Q: One residue stands out on this target: a methionine, exposed on a loop, that a nanobody can press against from several sides. The target is a MIP18 family-like domain-containing protein from Bacteroidota, and the sequence may be one domain of it.
Target sequence: MDTEEMKILEMLKKVIDPELMVNIIDLGLVYGATFDAAGRQIDVALTLTSPGCPMGGIIIEDAQQTLESNYPGFNVNINLVWEPAWSIERLSAKGKAELGFS
Starting nanobody: QVQLQESGGGLVEAGGSLRLSCLGSGLFSSLDVVGWFRQAPGKEREFVASINRDGSITNYADSVKGRFTISRDNAKNTVYLQMSSLKPEDTAVYYCAGRRRLIKAVWGQGTQVTVSS

In silico complex, binder last:
């Protein structure tokens, strides 16, 4: 993962899942990010804790607005993915501590 | 079963400070995450801050970082939100919410904060 992709992941720590009250990076909801400077394109692979999660739209919109405000003129695409399915093993150490799994 | 009750809201001038309290009854210390949300008229409820059980991990909305501090006192079954450098855009009903692991959160009834310009 390159330096700009790491900055994107760091920015996404500002995005909180309002149901769990934990940021989406520590929840392990972001499977990856790509940054295409020449094409002015950012793509993020995002999942949710379940397909029925009522907060999905809020999370997607927050992630999109966060990256758009940091990369003016970029096309930001938040791609909702379901494979592999999210599980509690994807929590970071900090996410596990926050949710009482450690 | 845990019940939450907010207090400490009121009218304050811009630049001022307030401390909100969220008092829990029942097994308050079993809540892994306790947080604050706010809802201004005509707006959606938004996340403000959260704190884990032992207080070692906190999260803040970007709009309140550096101005608000969340803290937790399990001996008193209370979570606090210390608000400073208040702005008119901080005007809202503030709600406390708590959760254990992935179980659906319990919510308080809210306390009004009004910041006058």
């Amino acid at each position: 993962m390159d330096t700009e992709e790491m900055k994107i992941l760091e920015m996404l720590k500002k995005v909180i899942d309002p149901e769990l009250m934990v940021n989406i990076i520590d929840l392990g909801l972001v499977y990856g990010a790509t940054f295409d400077a020449a094409g002015r394109q950012i793509d993020v692979a995002l999942t949710l804790t379940s397909p029925g999660c009522p907060m999905g739209g809020i999370i997607i919109e927050d992630a999109q607005q966060t990256l758009e405000s940091n990369y003016p003129g970029f096309n930001v695409n938040i791609n909702l993915v379901w494979e592999p399915a999210w599980s509690i093993e994807r929590l970071s150490a900090k996410g596990k501590a926050e949710l009482g799994f450690s | 079963q845990v019940q939450l009750q907010e207090s400490g809201g009121g009218l304050v001038e811009a630049g001022g400070s307030l401390r909100l309290s969220c008092l829990g009854s029942g097994l308050f210390s079993s809540l892994d995450v306790v947080g604050w949300f706010r809802q201004a008229p005509g707006k959606e409820r938004e996340f403000v801050a959260s704190i884990n059980r032992d207080g070692s991990i906190t999260n803040y909305a970007d709009s309140v970082k550096g101005r608000f501090t969340i803290s937790r006192d399990n001996a008193k079954n209370t979570v606090y939100l210390q608000m400073s450098s208040l702005k008119p855009e901080d005007t809202a009903v503030y709600y406390c919410a708590g959760r254990r692991r992935l179980i659906k959160a319990v919510w308080g009834q809210g306390t009004q904060v009004t910041v006058s310009s």
Each chain is numbered sequentially from its first residue. Where does the starting design sit?

A: Around that methionine, the target's Met21. The binder's Val33, Phe37, Phe47 and Arg99 all lie against it, and the Ser50 side chain hydrogen-bonds to its backbone. Nearby are the target's Glu98, Lys94 and Lys14, which are charged, and a greasy patch that includes Leu20, Leu99 and Phe101. All of this is computed, not measured: structures come from a prediction model, and each effect from comparing its scores for the interface. Whether any of these designs really binds is unknown.

Q: The first mutant carries S50P, N52H and I57Y, all in CDR2. What do the old residues do, and how does it fare?

A: Ser50 holds the Met21 backbone, Asn52 rests against Glu98, and Ile57 lies across Lys94 and Glu98. The mutant scores far below the starting design, which stays the running best. The model can't place it with confidence, so there are no new contacts to read. One likely factor is that proline's side chain can't make serine's hydrogen bond, but the three substitutions aren't separated.

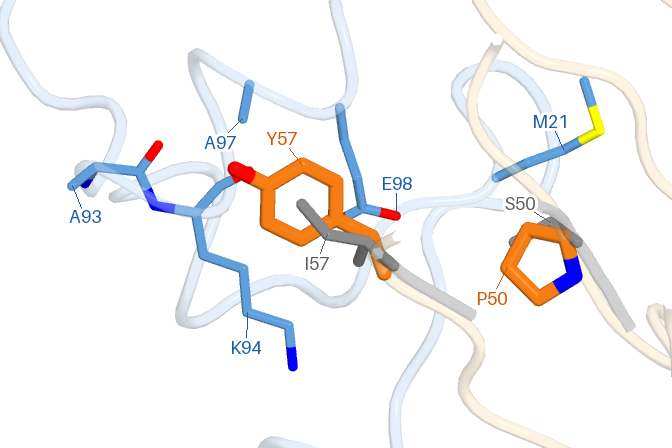
Close-up of S50P and I57Y laid onto the earlier pose, with old side chains gray, new ones orange, and the target's Met21, Ala93, Lys94, Ala97 and Glu98 blue. These views use one predicted model apiece and draw its polar contacts as dashes; some don't hold up in repeat predictions, and the text doesn't count them.

Q: Now the far end of CDR3: I103E with K104E, on the same starting design?

A: Neither Ile103 nor Lys104 has a lasting contact with the target. The pair is disfavored by the calculation, by a plain margin, and isn't carried forward. The binder settles in a different pose, where Glu104 lies against Lys94 but also close to Glu98. That like charge may cost more than the lysine contact returns, though the shifted pose makes any single cause uncertain. Glu103 still touches nothing steadily.

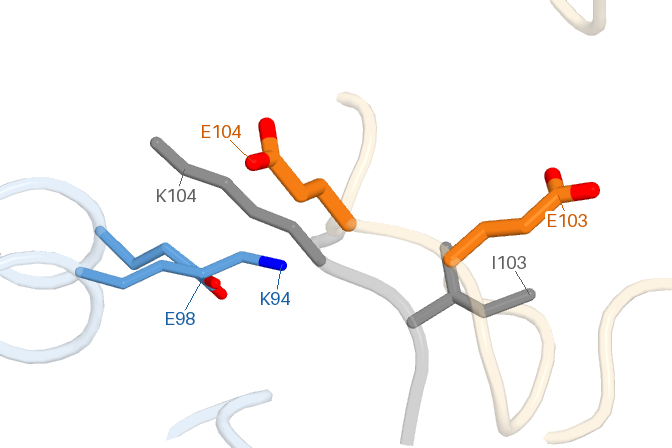
Close-up of I103E and K104E, the old binder laid onto the new pose, with the target's Lys94 and Glu98.

Q: What about I57G together with R101P?

A: Ile57 covers Lys94 and Glu98. Arg101, in CDR3, hydrogen-bonds through its side chain to the backbone of Gly100 and rests on Phe101. Predicted affinity decreases sharply, and the running best stands. No reliable placement emerges for the mutant. Probably too much side chain is lost: glycine has none to cover the target, and proline's can't hydrogen-bond.

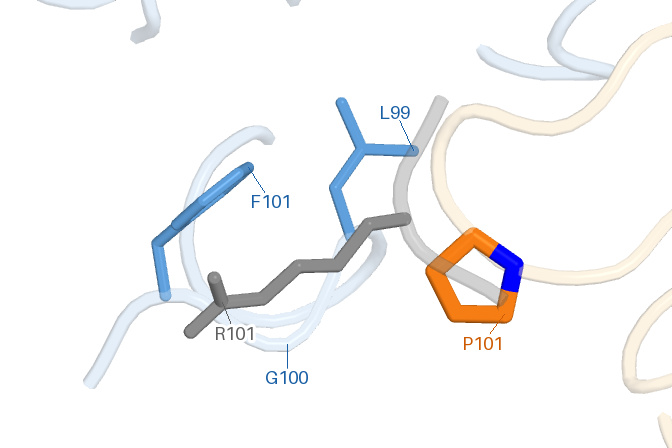
Close-up of R101P, with the target's Leu99, Gly100 and Phe101.

Q: And two neighbors in CDR1, V33P and V34W?

A: Val33 sits against Met21, while Val34 only brushes it. The double mutant is predicted to be very harmful, so the starting design remains the running best. Its pose is too uncertain to show what Pro33 or Trp34 would touch. Tryptophan is much larger than valine and may not fit so near Met21, but proline at 33 could be as much to blame.

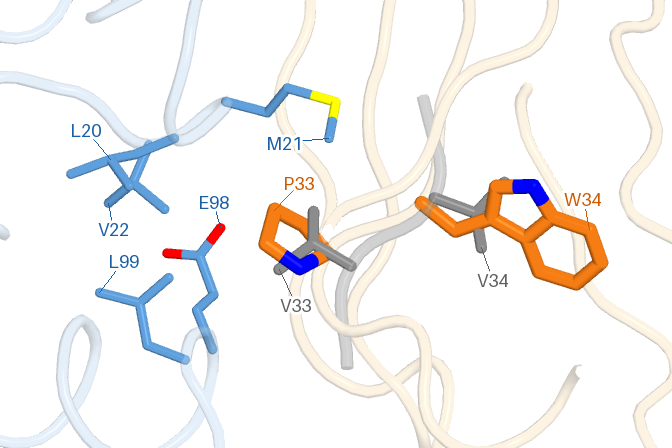
Close-up of V33P and V34W laid onto the earlier pose, with the target's Leu20, Met21, Val22, Glu98 and Leu99.

Q: Next come three substitutions in CDR3: A97P, R99N and R101T. What is at stake there?

A: A good deal. Arg99 hydrogen-bonds to the backbone of Glu19 and lies along Leu20 and Met21; Arg101 holds Gly100 and Phe101; Ala97 just grazes Met21. The mutant scores far below the running best and is dropped. Again the model commits to no pose. Asparagine and threonine are both shorter than arginine and uncharged, so they may not reach the same partners.

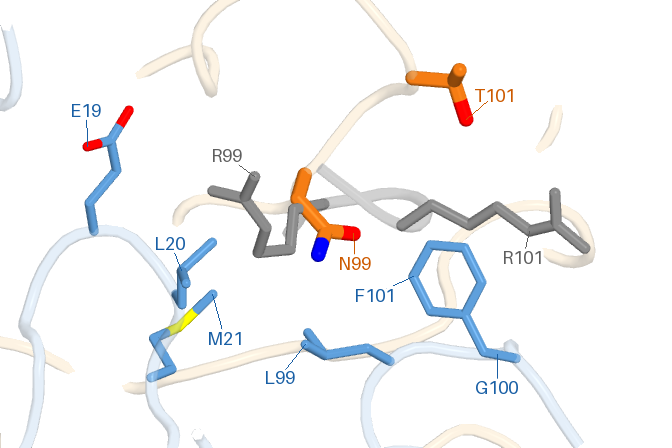
Close-up of R99N and R101T laid onto the earlier pose, with the target's Glu19, Leu20, Met21, Leu99, Gly100 and Phe101.

Q: Would valine serve at two places at once, S50V and L102V?

A: Ser50 makes the hydrogen bond to Met21's backbone, and Leu102 fits against Leu20 and Phe101. The calculation strongly disfavors this mutant, and the running best is unchanged. Its contacts can't be read with confidence. Valine's side chain can't hydrogen-bond, and it is smaller than leucine, so either site could account for the drop.

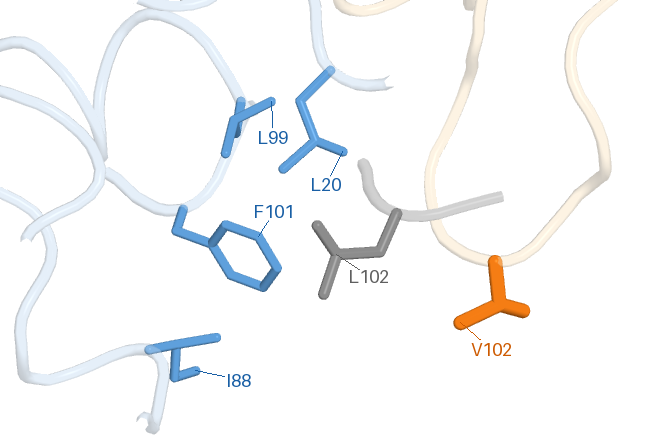
Close-up of L102V laid onto the earlier pose, with the target's Leu20, Ile88, Leu99 and Phe101.

Q: Back in CDR1, what do D32R and V34F do?

A: Asp32 rests on Leu99, and Val34 skims Met21. Predicted affinity decreases by a large margin, so neither substitution is kept. The model offers no trustworthy pose. Arg32 reverses a charge and Phe34 adds bulk, but the contacts don't show which matters.

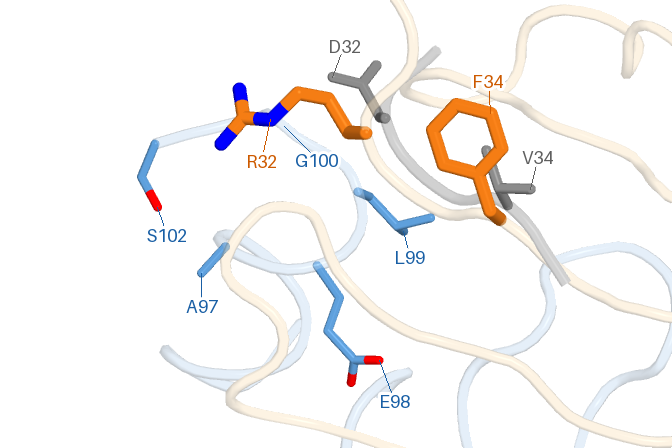
Close-up of D32R and V34F, with the target's Ala97, Glu98, Leu99, Gly100 and Ser102.

Q: Then G35R, S50F and G98V, which all add size?

A: Gly35 and Gly98 both come just within reach of Met21, and Ser50 bonds to its backbone. Together the three are predicted to be severely harmful, and the running best stays put. Where the mutant would sit is unclear. The likely trouble is crowding, since larger side chains replace small ones at three points around one methionine.

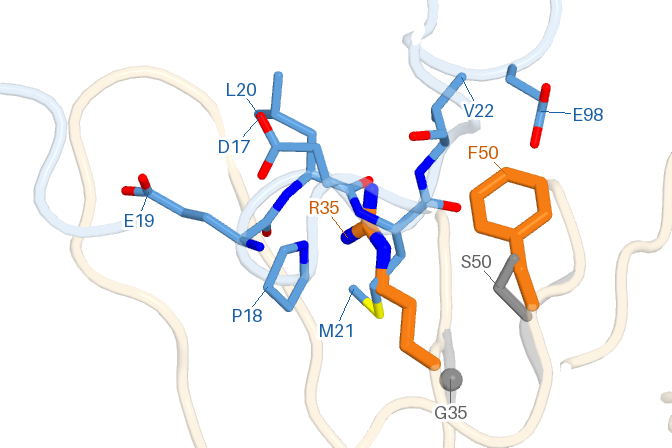
Close-up of G35R and S50F laid onto the earlier pose, with the target's Asp17, Pro18, Glu19, Leu20, Met21, Val22 and Glu98.

Q: Tyrosine is often useful in binding loops. How about S50Y and L102Y, along with N52D?

A: The residues replaced are Ser50 on the Met21 backbone, Leu102 on Leu20 and Phe101, and Asn52 against Glu98. This mutant scores far below the running best and goes no further. With no settled pose, the tyrosines' contacts are unknown. Asp52 would put a negative charge where asparagine met Glu98, a plausible penalty, but not one the trial isolates.

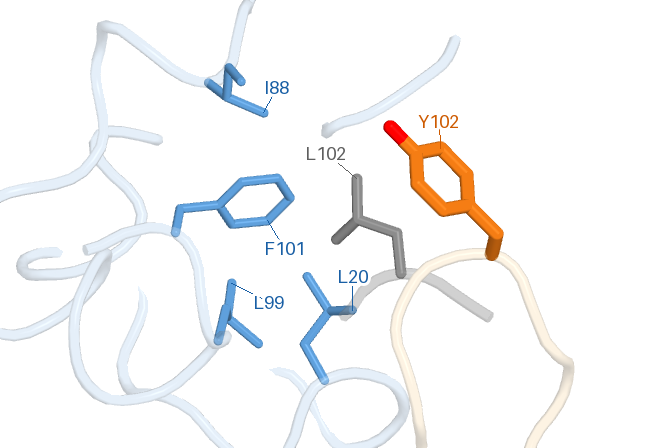
Close-up of L102Y laid onto the earlier pose, with the target's Leu20, Ile88, Leu99 and Phe101.

Q: And D32I with R101Y?

A: Asp32 touches Leu99; Arg101 bonds to Gly100's backbone and covers Phe101. The pair is heavily disfavored by the calculation, leaving the starting design as the running best. The mutant isn't placed reliably. Nothing in the contacts explains the result: isoleucine could suit Leu99, and tyrosine can both stack and hydrogen-bond.

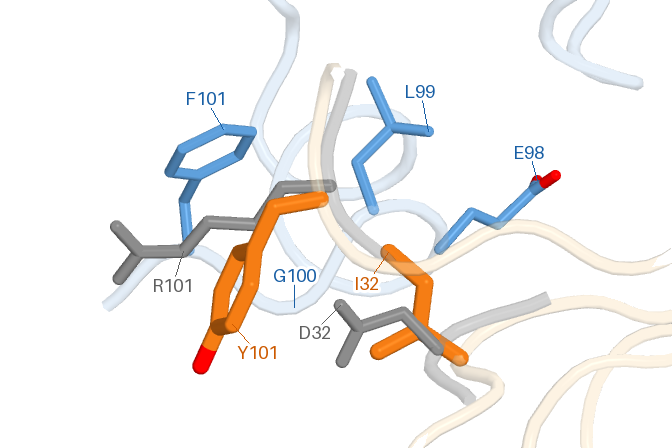
Close-up of D32I and R101Y, with the target's Glu98, Leu99, Gly100 and Phe101.

Q: Now a gentler pair, V33I and R101K?

A: Val33 lies on Met21, and Arg101 has the same Gly100 and Phe101 contacts as before. This mutant scores above the starting design and becomes the running best. Ile33 still covers Met21, and Lys101 still bonds to Gly100's backbone and rests on Phe101. The contacts are the same in kind, so they don't explain the gain. Isoleucine's slightly larger greasy surface may help, but the two substitutions come together.

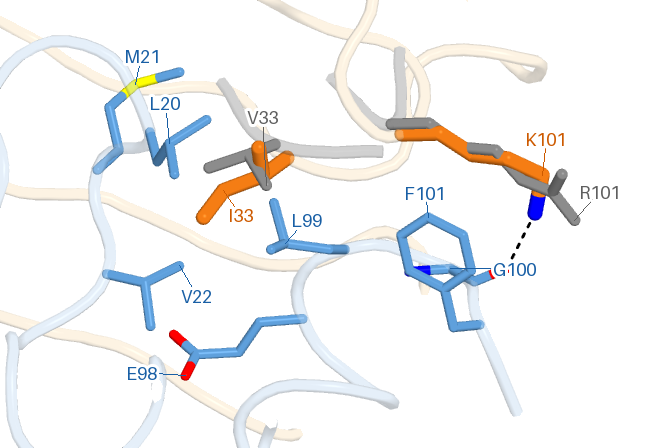
Close-up of V33I and R101K, with the target's Leu20, Met21, Val22, Glu98, Leu99, Gly100 and Phe101.

Q: Building on that, what of I57V and N59H?

A: Ile57 spans Lys94 and Glu98, while Asn59 rests on Ile16 and hydrogen-bonds to Glu98. Predicted affinity decreases greatly, so the Ile33/Lys101 design is retained. The model loses confidence in the pose. Valine covers a little less than isoleucine, but that seems a small change for so large a drop, and the contacts don't settle the matter.

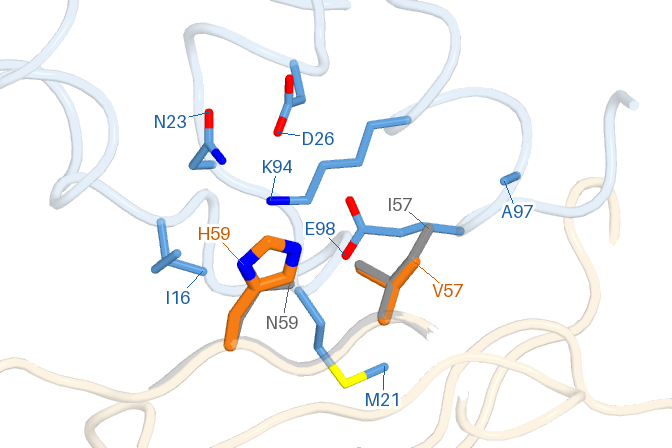
Close-up of I57V and N59H laid onto the earlier pose, with the target's Ile16, Met21, Asn23, Asp26, Lys94, Ala97 and Glu98.

Q: Try three spread across the loops: D32H, S50R and K104P?

A: In this running best, Asp32 touches Leu99 and Gly100, Ser50 bonds to and rests on Met21, and Lys104 has no steady contact. The trio is favored by the calculation and is carried forward. His32 keeps both of its neighbors. Arg50 keeps the Met21 contacts and adds a salt bridge with Glu98, the likeliest source of the gain, since the charges are opposite. Pro104 touches nothing steadily.

The rest of the interface shifts too. Ile33 now also reaches Glu98 and Leu99, while Phe47 leaves Met21, Asn59 loses its bond to Glu98, and Lys101 trades its side-chain bond to Gly100 for simple contact.

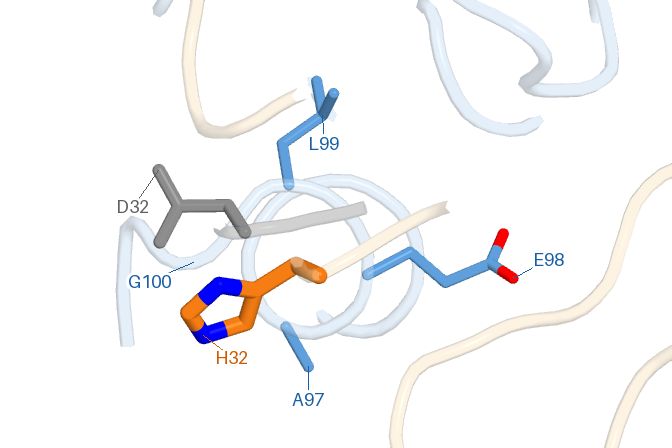
Close-up of D32H, with the target's Ala97, Glu98, Leu99 and Gly100.

Q: Then R100S with I103E, the second of which appeared earlier beside K104E?

A: Arg100 just grazes Leu99, and Ile103 has no lasting contact. Predicted affinity increases, and this mutant is the new running best. Ser100 now hydrogen-bonds to Leu99's backbone, which probably helps. Glu103 still makes no steady contact, so it looks harmless here, though it isn't tested alone.

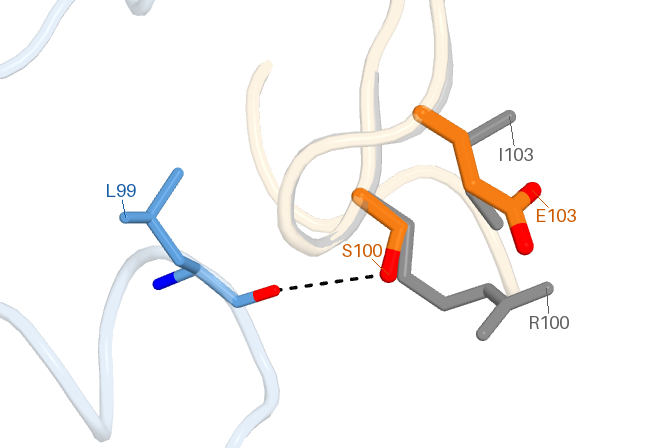
Close-up of R100S and I103E, with the target's Leu99.

Q: What if R99S is paired with K101R, which restores the original arginine?

A: Arg99 bonds to Glu19's backbone and lies on Leu20 and Met21. Lys101 now pairs backbone to backbone with Leu99 and touches Gly100 and Phe101. The mutant is predicted to be very harmful, and the running best holds. No dependable pose is found. Serine is much shorter than arginine and may not span Arg99's contacts, but the trial can't exclude a part for Arg101.

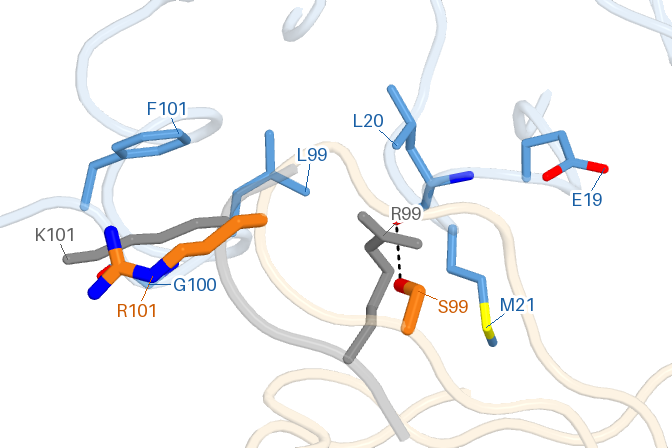
Close-up of R99S and K101R, with the target's Glu19, Leu20, Met21, Leu99, Gly100 and Phe101.

Q: And undoing the arginine in CDR2, R50S, together with S100D?

A: Arg50 bonds to and covers Met21 and pairs with Glu98; Ser100 bonds to Leu99's backbone. The mutant scores far below the running best and is set aside. Here the contacts can be read. Ser50 keeps Met21 but loses the salt bridge, and Asp100 merely skims Leu99. Ile33 also leaves Leu99, although Phe47 regains Met21 and Asn59 regains its bond to Glu98. Losing the charge pair and the Ser100 bond together plausibly outweighs those returns.

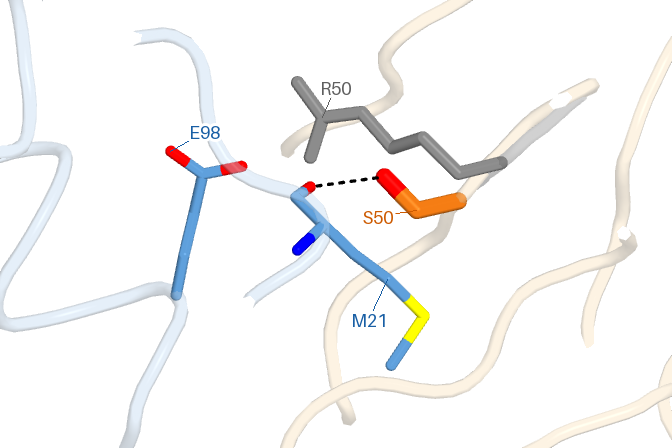
Close-up of R50S, with the target's Met21 and Glu98.

Q: How do G35R, S100R and L102I do?

A: Gly35 grazes Met21, Ser100 bonds to Leu99, and Leu102 now nestles among Leu20, Trp86, Ile88 and Phe101. The calculation strongly disfavors the set, and the running best is kept. The pose is again uncertain. Two large, charged arginines replacing small residues is a likely problem, but the isoleucine can't be cleared.

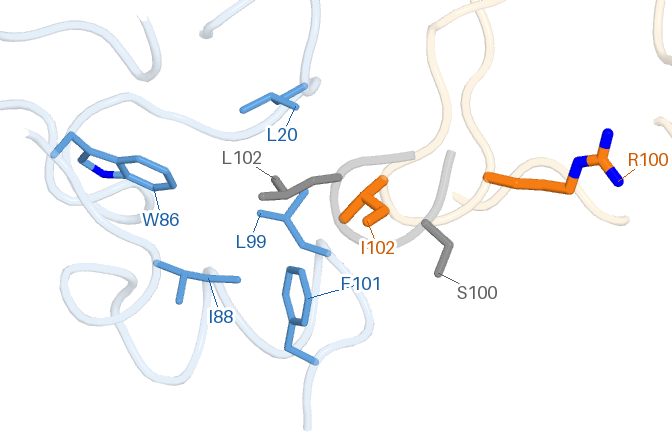
Close-up of S100R and L102I, with the target's Leu20, Trp86, Ile88, Leu99 and Phe101.

Q: And I33P with S100N?

A: Ile33 touches Met21, Glu98 and Leu99, and Ser100 holds Leu99's backbone. The pair is predicted to be harmful, plainly though not drastically, so it is rejected. Pro33 keeps only Met21, and Asn100 just brushes Leu99 and Gly100. Elsewhere, Ile57 loses Glu98 and Leu102 loses Leu20. The thinner set of contacts fits the lower score, without saying which substitution costs more.

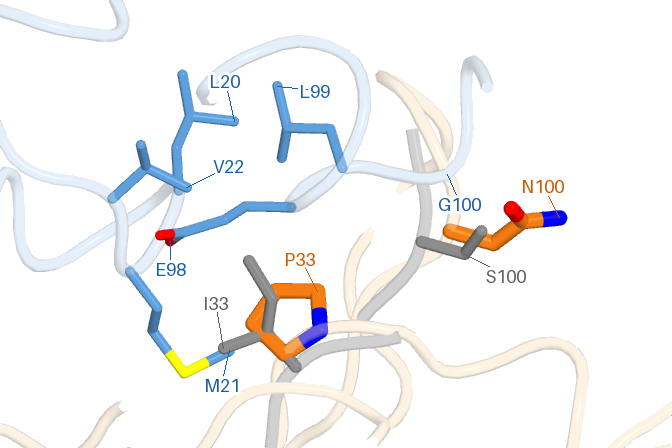
Close-up of I33P and S100N, with the target's Leu20, Met21, Val22, Glu98, Leu99 and Gly100.

Q: So which design comes out on top?

A: The one that gained R100S and I103E. It differs from the start by D32H, V33I, S50R, R100S, R101K, I103E and K104P, and it scores far above it, with a confidently predicted interface.
Best design: QVQLQESGGGLVEAGGSLRLSCLGSGLFSSLHIVGWFRQAPGKEREFVARINRDGSITNYADSVKGRFTISRDNAKNTVYLQMSSLKPEDTAVYYCAGRSKLEPAVWGQGTQVTVSS

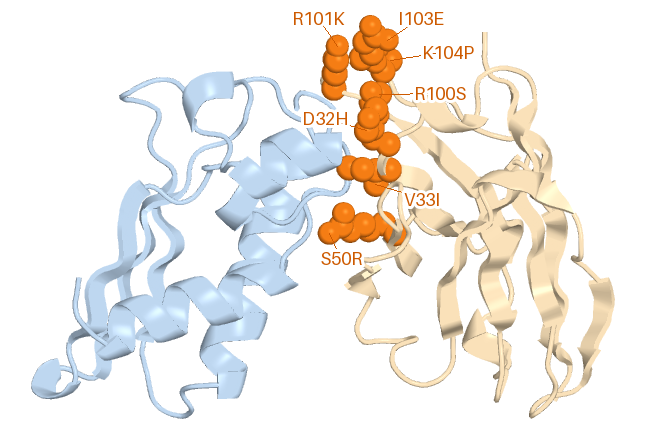
The whole final complex, with the target pale blue, the binder pale orange, and the side chains that differ from the start shown as orange spheres.

Q: What, then, does this target want from a binder?

A: The predictions favor a greasy center with well-placed polar contacts around it. Position 33 wants a nonpolar side chain against Met21: isoleucine is in the best design, while proline appears only in losing mutants. Position 50 wants one that can bond to Met21's backbone and, better still, carry a positive charge to Glu98. Proline, valine, phenylalanine and tyrosine there all come with large losses.

In CDR3, the predictions favor a long arginine at 99, a small serine at 100, lysine at 101 and leucine at 102. Arginine also serves at 101 in the starting design. In CDR2, they favor keeping Ile57 and Asn59. All these losses come in combinations, so no single position is proven essential.

What to avoid is extra negative charge near Glu98, as the Glu104 and Asp52 mutants suggest, and probably bulk at 34, 35 and 98, close to Met21. Phe37, Phe47 and Asp62, which pairs with Lys14, are never varied, so their worth is inferred from contacts alone.